Mutating a nanobody against an Azonexus Hpt domain-containing protein

The starting design was a 114-residue nanobody (VHH) that could not be placed reliably on its target, an Hpt domain-containing protein from Azonexus. All structures and outcomes here come from prediction, and no affinity was measured.

Target sequence, possibly one domain of the protein: MYFIVKGSACPMRYANPGGAGFFTNLQPCWPAIRENLTVFNQDNANGKMLIPGELEGFDVAAAVERMLDRPELWWQAVGLFVTHFSDWPSRWRGALGDDAAERRQVHALRSAAENVGAVRLAAAAARLESALQRRLAGREESISDDWRDDLMAAYLAAMAAVAGVGPAGNS

Starting nanobody: QVQLQESGGGLVQAGGSLRLSCAASGSILSNAFAGWYRQAPGKQREFVAISNDETAYYAGSVKGRFTISRDNAKNTVYLQMNSLEPEDTAVYYCNVWQGMVSYWGQGTQVTVSA

Predicted starting complex, target first:
């Protein structure tokens, strides 16, 4: 268990989204997450933590439990997720037509979504990833355009949920 | 420092239409998420719509009636609201985020009379 240290260099380049640089390697980037999370974490007049206990499309309880029952660690990981995946739709679109490249993009998103508890997004990504894996293994697999549309919708819904925690929510 | 300015709110009859605008200072909409949220008196703020440059996502209660759009050259986000209902009465907030930095407007009042 640890806190993000402000000003520490992050030696790990963000993400190799389709590779071994999955979300599990976020420890080197924790200082950068802490600095960015101050924008998402505005204190109310009482100086209390502004971390949501529930978030649409997330299993917050399970995610916080995996973060050693530390809600602040979970929220810092959400901030990193948002930052590192903000341009994911462009990278994913560039991979369309190449099943291996697309699978790598979808796998990276699924892995990060699972880590932060974005269970609805993770489920949409898992379905498409499994179909791509089967096709890469030589099976006859038809992938519905609806599955890709559903994945984009789940991605935007997750981003909308996180964005909705902003300062106007003090009421 | 980015500032957002909403406009276009007002009083409208049920079944009517309004178009909200959100002008951003600076060129922040390229590669940014932009969205609309609303808060009725005594209620929690709720999601209305969000977009990037390529697609949009809507709350179920407004899908088919509301359309989010943007003009990156004017650095402006729009919400076209059609078939308005009294339940749409709220303060509407524009939100833009770029990386981890989130910006909010001051809100614009929309009132839908029966």
């Amino acid at each position: 268990m640890y806190f993000i240290v402000k000003g520490s260099a992050c030696p790990m380049r963000y993400a190799n989204p389709g590779g071994a640089g999955f979300f599990t390697n976020l420890q080197p980037c924790w200082p950068a997450i802490r600095e960015n999370l101050t924008v998402f974490n505005q204190d109310n007049a009482n100086g209390k933590m502004l971390i949501p206990g529930e978030l649409e499309g997330f299993d917050v309880a399970a995610a916080v439990e995996r973060m050693l029952d530390r809600p602040e660690l979970w929220w810092q990981a959400v901030g990193l997720f948002v930052t590192h995946f903000s341009d994911w739709p462009s990278r994913w679109r560039g991979a369309l037509g190449d099943d291996a490249a697309e699978r790598r993009q979808v796998h990276a998103l699924r892995s990060a979504a699972e880590n932060v508890g974005a269970v609805r997004l993770a489920a949409a990504a898992a379905r498409l990833e499994s179909a791509l894996q089967r096709r890469l293994a030589g099976r006859e697999e038809s992938i519905s355009d609806d599955w890709r549309d559903d994945l984009m919708a789940a991605y935007l819904a997750a981003m909308a949920a996180v964005a909705g925690v902003g300062p106007a929510g003090n009421s | 420092q980015v500032q957002l300015q909403e406009s276009g709110g007002g009083l409208v009859q049920a079944g009517g239409s309004l178009r909200l605008s959100c002008a951003a200072s600076g060129s922040i909409l390229s590669n940014a998420f932009a969205g609309w949220y609303r808060q009725a008196p005594g209620k929690q703020r709720e999601f209305v719509a969000i977009s990037n440059d390529e697609t949009a996502y809507y709350a179920g209660s407004v899908k088919g009636r509301f359309t989010i759009s943007r003009d990156n050259a004017k650095n402006t986000v729009y919400l076209q609201m059609n078939s308005l209902e009294p339940e749409d009465t709220a303060v509407y907030y524009c939100n833009v985020w770029q990386g981890m930095v989130s910006y909010w407007g001051q809100g614009t009042q929309v009132t839908v009379s029966a």

Residues are numbered sequentially along each chain, not by an antibody scheme. Each variant was made from and compared with the working design, the best one up to that point.

1. With N52R and Y57S in CDR2, computed binding went down. Neither the start nor the variant had a dependable placement, so contacts could not explain the drop. The start remained the working design.

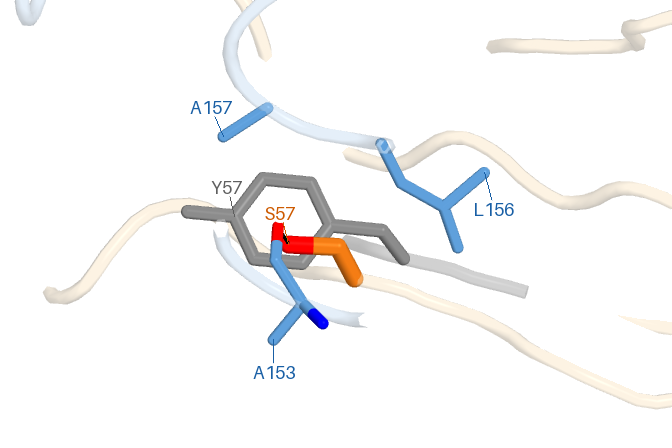
Y57S near target Ala153, Leu156 and Ala157, with the old side chain gray, the new one orange and target residues blue. Throughout, dashed lines are the polar contacts of just the one model drawn; some don't hold up in repeat predictions, and the text doesn't count them.

2. T55Y in CDR2 and M100A in CDR3 were favored by the calculation. The nanobody now took a defined position, with its Tyr55 against target Met152 and its Ala100 against target Thr83. An aromatic ring can cover more of a methionine than threonine can, and alanine may have let CDR3 approach more closely, but the two effects were not separated. Both mutations were carried forward.

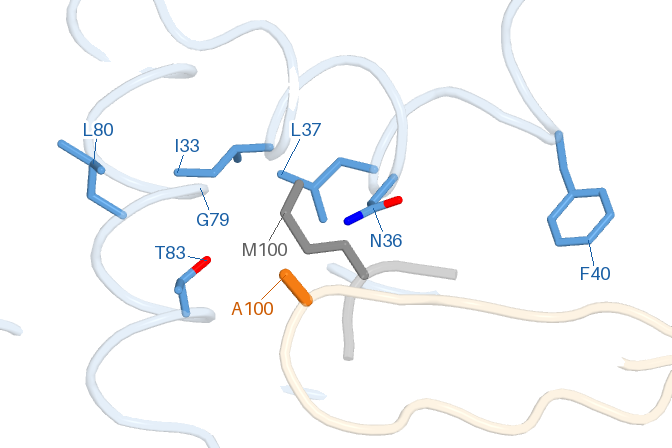
M100A with target residues including Leu37, Phe40, Gly79 and Thr83.

3. The variant carrying Y55Q, A56R and S102E was predicted to bind far more weakly and was dropped. It had no settled position. Glutamine removed the ring that had met target Met152, and arginine put a long, charged side chain where binder Ala56 had grazed target Leu156. Either could have suited this nonpolar patch poorly. Binder Ser102, in CDR3, had no consistent contact to lose.

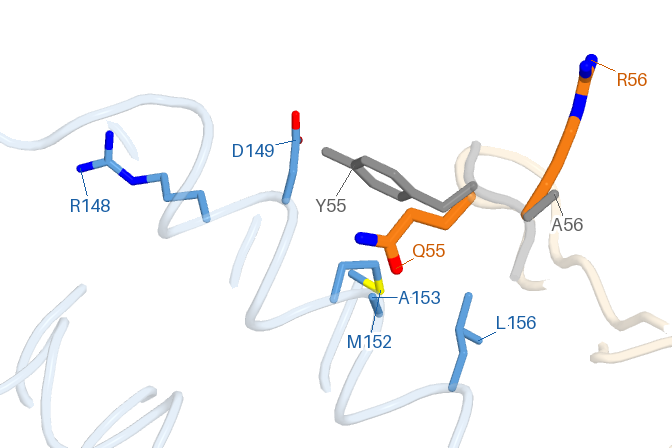
Y55Q and A56R overlaid on the earlier pose, near target Asp149, Met152 and Leu156.

4. N52E alone was expected to hurt and was not kept. Binder Asn52 had lightly touched target Pro89, Met152 and Leu156, whereas the variant's placement was uncertain. A carboxylate is costly to remove from water, and these nonpolar neighbors probably offered nothing in return.

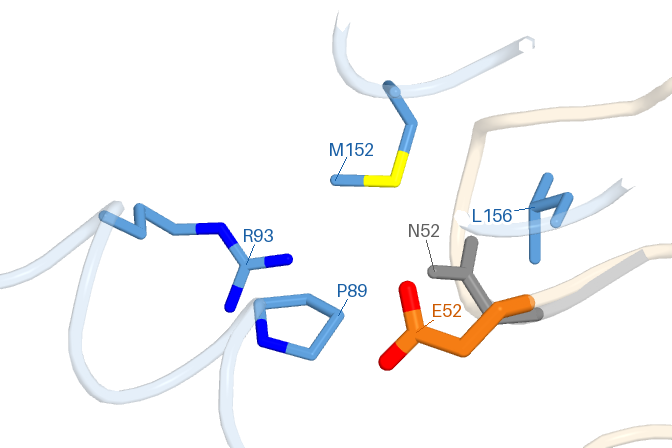
N52E overlaid on the earlier pose, with target Pro89, Arg93, Met152 and Leu156.

5. Y55W, Y57E and S102R sent computed binding sharply down, leaving the working design unchanged. Binder Tyr57 had hydrogen-bonded to target Arg120 and rested against it and target Ala153 and Ala157. Glutamate could in principle pair with that arginine, but would cover the alanines poorly. No reliable complex emerged, and the other two mutations may have shared the blame.

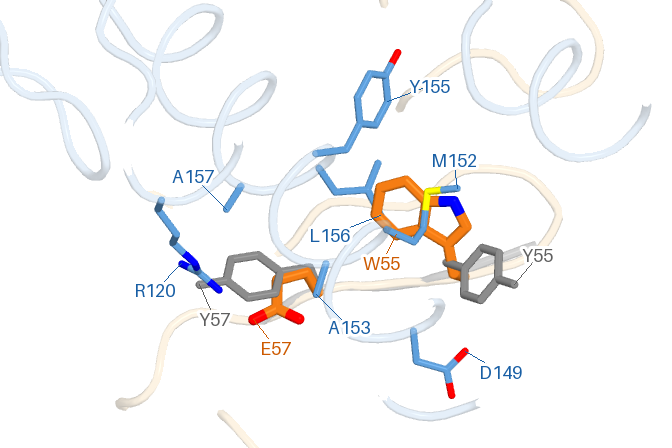
Y55W and Y57E overlaid on the earlier pose, near target Arg120, Met152, Ala153 and Ala157.

6. The calculation strongly disfavored Y55H with Y57W, and neither was retained. The binder's tyrosines had reached from target Met152 to Ala157 and Arg120, but with their replacements the docking became uncertain. Aromatic character alone was apparently not enough, so ring size or polarity may have mattered.

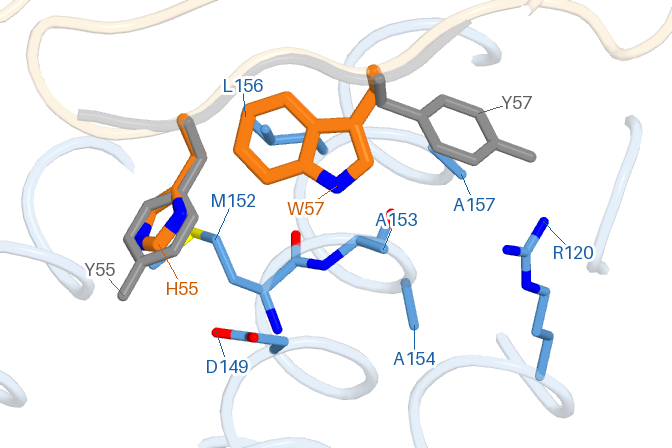
Y57W and Y55H overlaid on the earlier pose, near target Arg120, Met152 and Leu156.

7. I50Y and S102N were expected to hurt badly and were discarded. Binder Ile50, in CDR2, had fitted against target Leu156 and Ala160, one helical turn apart. The variant found no clear position, perhaps because tyrosine was too bulky there, although its effect was not isolated.

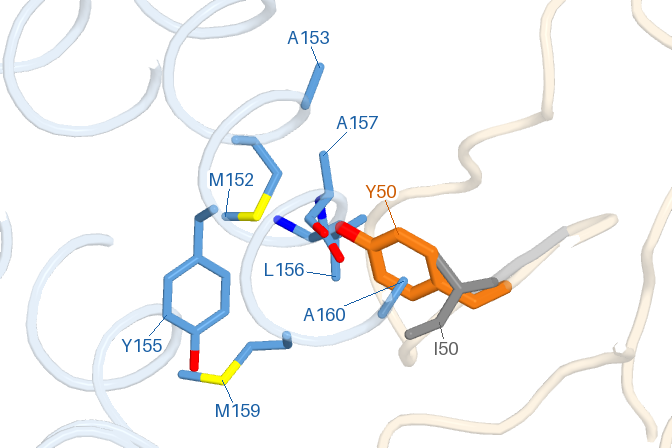
I50Y overlaid on the earlier pose, beside target Leu156, Met159 and Ala160.

8. Combining Y55I, A56M and Y57F gave much weaker predicted binding, so the working design stood. The placement along target Met152 to Ala157 was no longer dependable, although all three new side chains were hydrophobic. Possible causes were the lost ring at binder position 55, crowding at 56, and the missing hydroxyl at 57, near target Arg120.

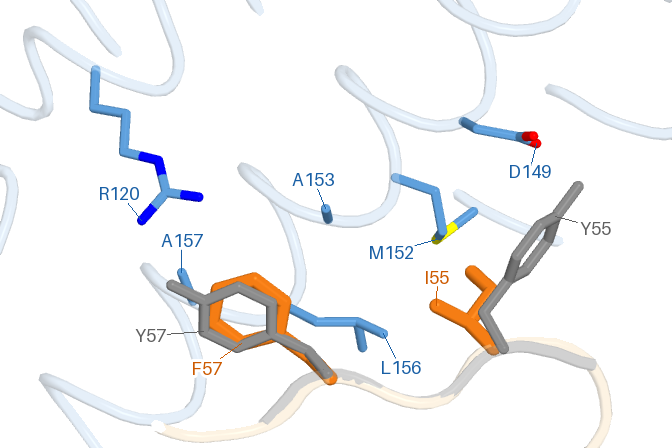
Y57F and Y55I overlaid on the earlier pose, near target Arg120, Met152 and Ala153.

9. Computed binding fell steeply with I50K and Y57K, which were set aside. The old side chains had covered target Ala153, Leu156, Ala157 and Ala160, and the variant could not be placed with confidence. Two lysines would probably bring unpaired charge onto that nonpolar surface, one of them near the positive target Arg120.

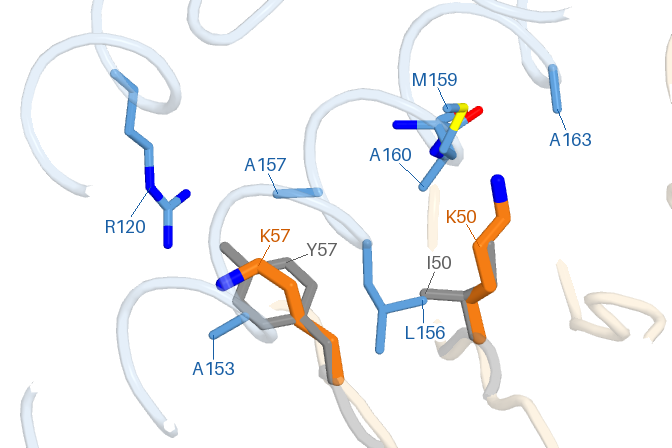
Y57K and I50K overlaid on the earlier pose, near target Arg120, Leu156 and Ala160.

10. F33S in CDR1 together with Y55W was heavily disfavored by the calculation and was not adopted. Binder Phe33 had nestled against target Tyr155, Leu156 and Met159, a hydrophobic cluster that serine would probably leave uncovered. The variant had no defined docking, and a cost from its Trp55 could not be excluded.

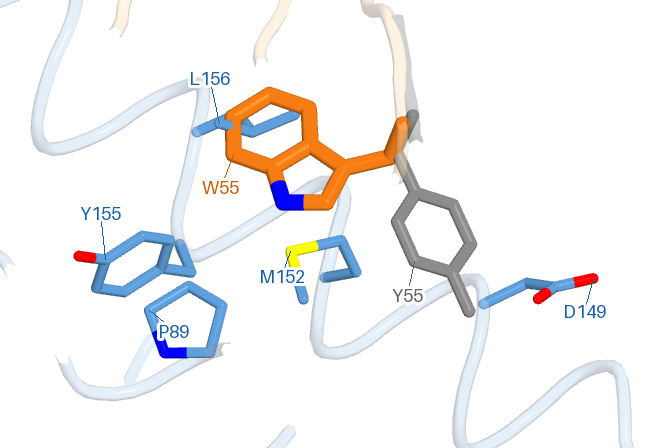
Y55W overlaid on the earlier pose, near target Pro89, Met152 and Tyr155.

11. On its own, Y57W lowered computed binding, and tyrosine stayed. Its contacts with target Arg120, Ala153 and Ala157 gave way to an uncertain placement. The larger indole, with no hydroxyl, presumably fitted less well. The steeper fall in variant 6 suggested that Y55H had carried its own cost.

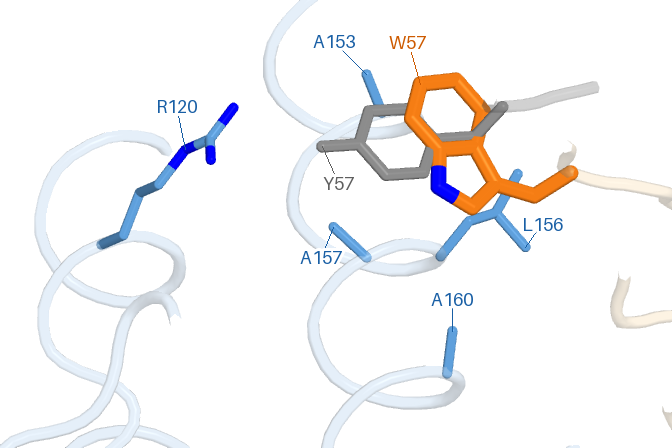
Y57W with target Arg120, Ala153, Leu156, Ala157 and Ala160.

12. With W97L, G99H and S102Y in CDR3, the nanobody was predicted to bind far more tightly. Its Leu97 kept the tryptophan's contacts with target Val82 and Ala163, though not Val162. Binder Gly99 had only brushed target Val82 and Ser86, whereas His99 made a backbone hydrogen bond to target Thr38. Binder Tyr102 lay against target Val39, Phe40 and Gln42, with a backbone hydrogen bond to the last. Elsewhere, binder Phe33 reached target Ser86, binder Ala100 met target Gly79, and binder Asn95 hydrogen-bonded to the backbone of target Ala163, while binder Tyr57 stopped leaning on target Arg120. The smaller leucine may have let the loop seat better. This became the working design.

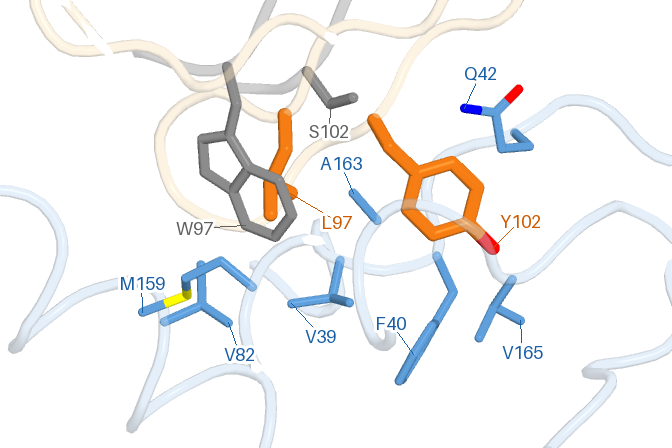
S102Y and W97L with target residues including Val39, Phe40, Gln42, Val82 and Ala163.

13. Y102S, a return to the original residue, raised computed binding and was kept. Binder Ser102 gave up the tyrosine's contacts and hydrogen-bonded to the backbone of target Ala163. The binder's framework Arg45 also gained a hydrogen bond to the backbone of target Ala168. A small polar side chain seemed to suit the backbone near the helix end. The reversion also showed that W97L and G99H together gave the previous predicted gain without needing tyrosine.

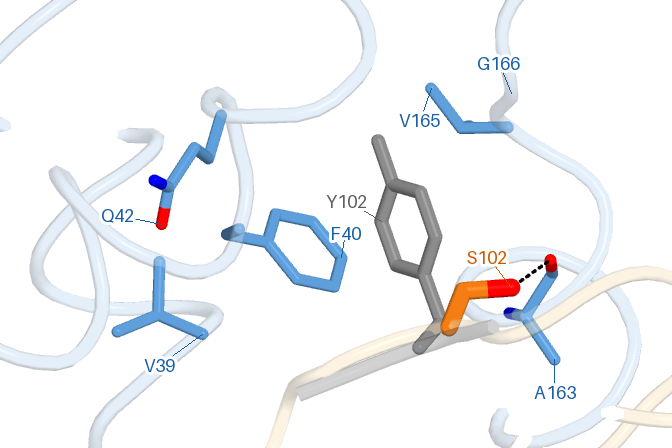
Y102S with target Val39, Phe40, Gln42, Ala163, Val165 and Gly166.

14. E54Q and Y55I were disfavored by the calculation and left behind. Binder Glu54 had formed a salt bridge with target Arg93, while Gln54 lay against that arginine and hydrogen-bonded to it and to target Ser90. Binder Ile55 still touched target Met152 but exchanged Pro89 for Leu156, and binder Arg45 lost its bond to target Ala168. The missing ring may have been the cost, but neither mutation was tested alone.

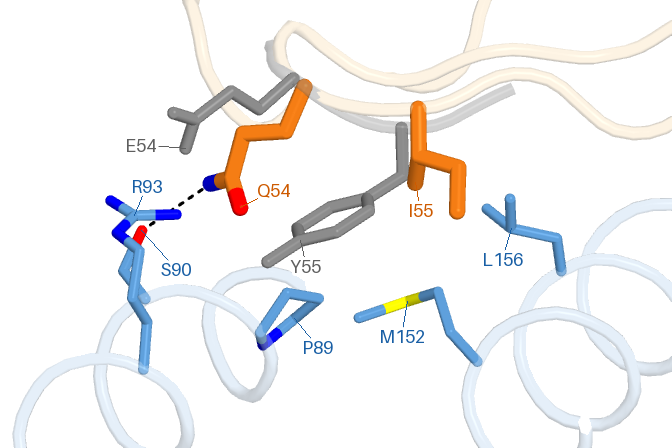
Y55I and E54Q with target Pro89, Ser90, Arg93, Met152 and Leu156.

15. N31S in CDR1 and E54R in CDR2 were expected to help, and both were retained. Binder Ser31 touched target Ser86 and Asp87, as asparagine had. Binder Arg54 lay against target Arg93, replacing the salt bridge with a pair of like charges. The nanobody shifted, bringing its Arg45 and Tyr93 against target Ala168, although Arg45 lost its hydrogen bond there and binder Tyr55 left target Pro89. Arginines can stack despite their charge, and the new framework contacts may have contributed, but the contacts did not clearly explain the gain.

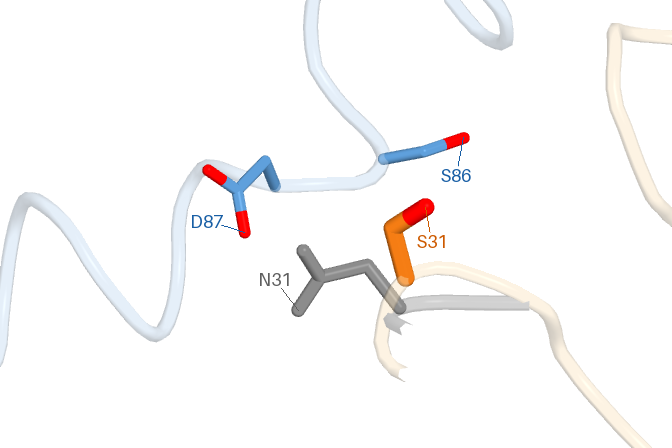
N31S beside target Ser86 and Asp87, with the old binder overlaid on the new pose.

Variant 15 was the best design overall, with a confidently modelled interface and far better computed binding than the start. It carried N31S, E54R, T55Y, W97L, G99H and M100A.

Final nanobody: QVQLQESGGGLVQAGGSLRLSCAASGSILSSAFAGWYRQAPGKQREFVAISNDRYAYYAGSVKGRFTISRDNAKNTVYLQMNSLEPEDTAVYYCNVLQHAVSYWGQGTQVTVSA

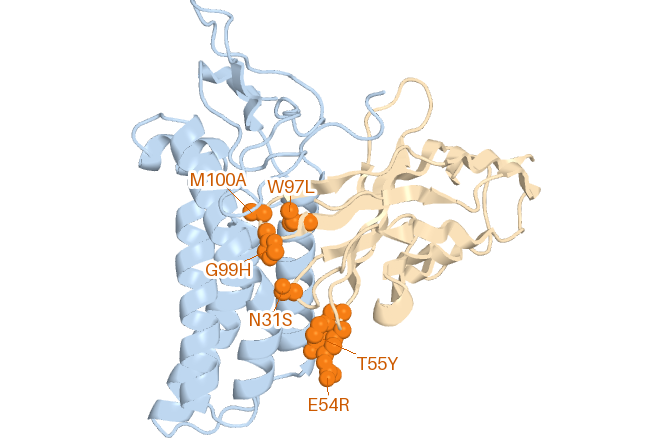
The whole final complex, with the target pale blue, the binder pale orange and side chains that differ from the start as orange spheres.

The predictions favor a binder that covers the target's largely nonpolar helical face from Met152 to Gly164. Binder Phe33, Ile50, Tyr55 and Tyr57 supplied aromatic and branched hydrophobic side chains there, supported by framework Tyr37 and Phe47. In CDR3, the favored combination placed Leu97 and a small Ala100 against target Val82, included His99, and used polar Asn95 and Ser102 to bond to the backbone of target Ala163. Binder Arg45, Tyr93 and Trp104 held the target loop around Ala168. At the polar edge, binder Ser31 and Arg54 were favored as a pair, so a salt bridge to target Arg93 appeared dispensable.

The calculations argue directly against glutamate at binder position 52, tryptophan at 57 and tyrosine in place of serine at 102. Less directly, through combined mutations, they argue against replacing binder Phe33, Ile50 or Tyr55, or putting charges on the nonpolar helix. Predicted binding seemed to depend on side-chain shape as well as hydrophobicity.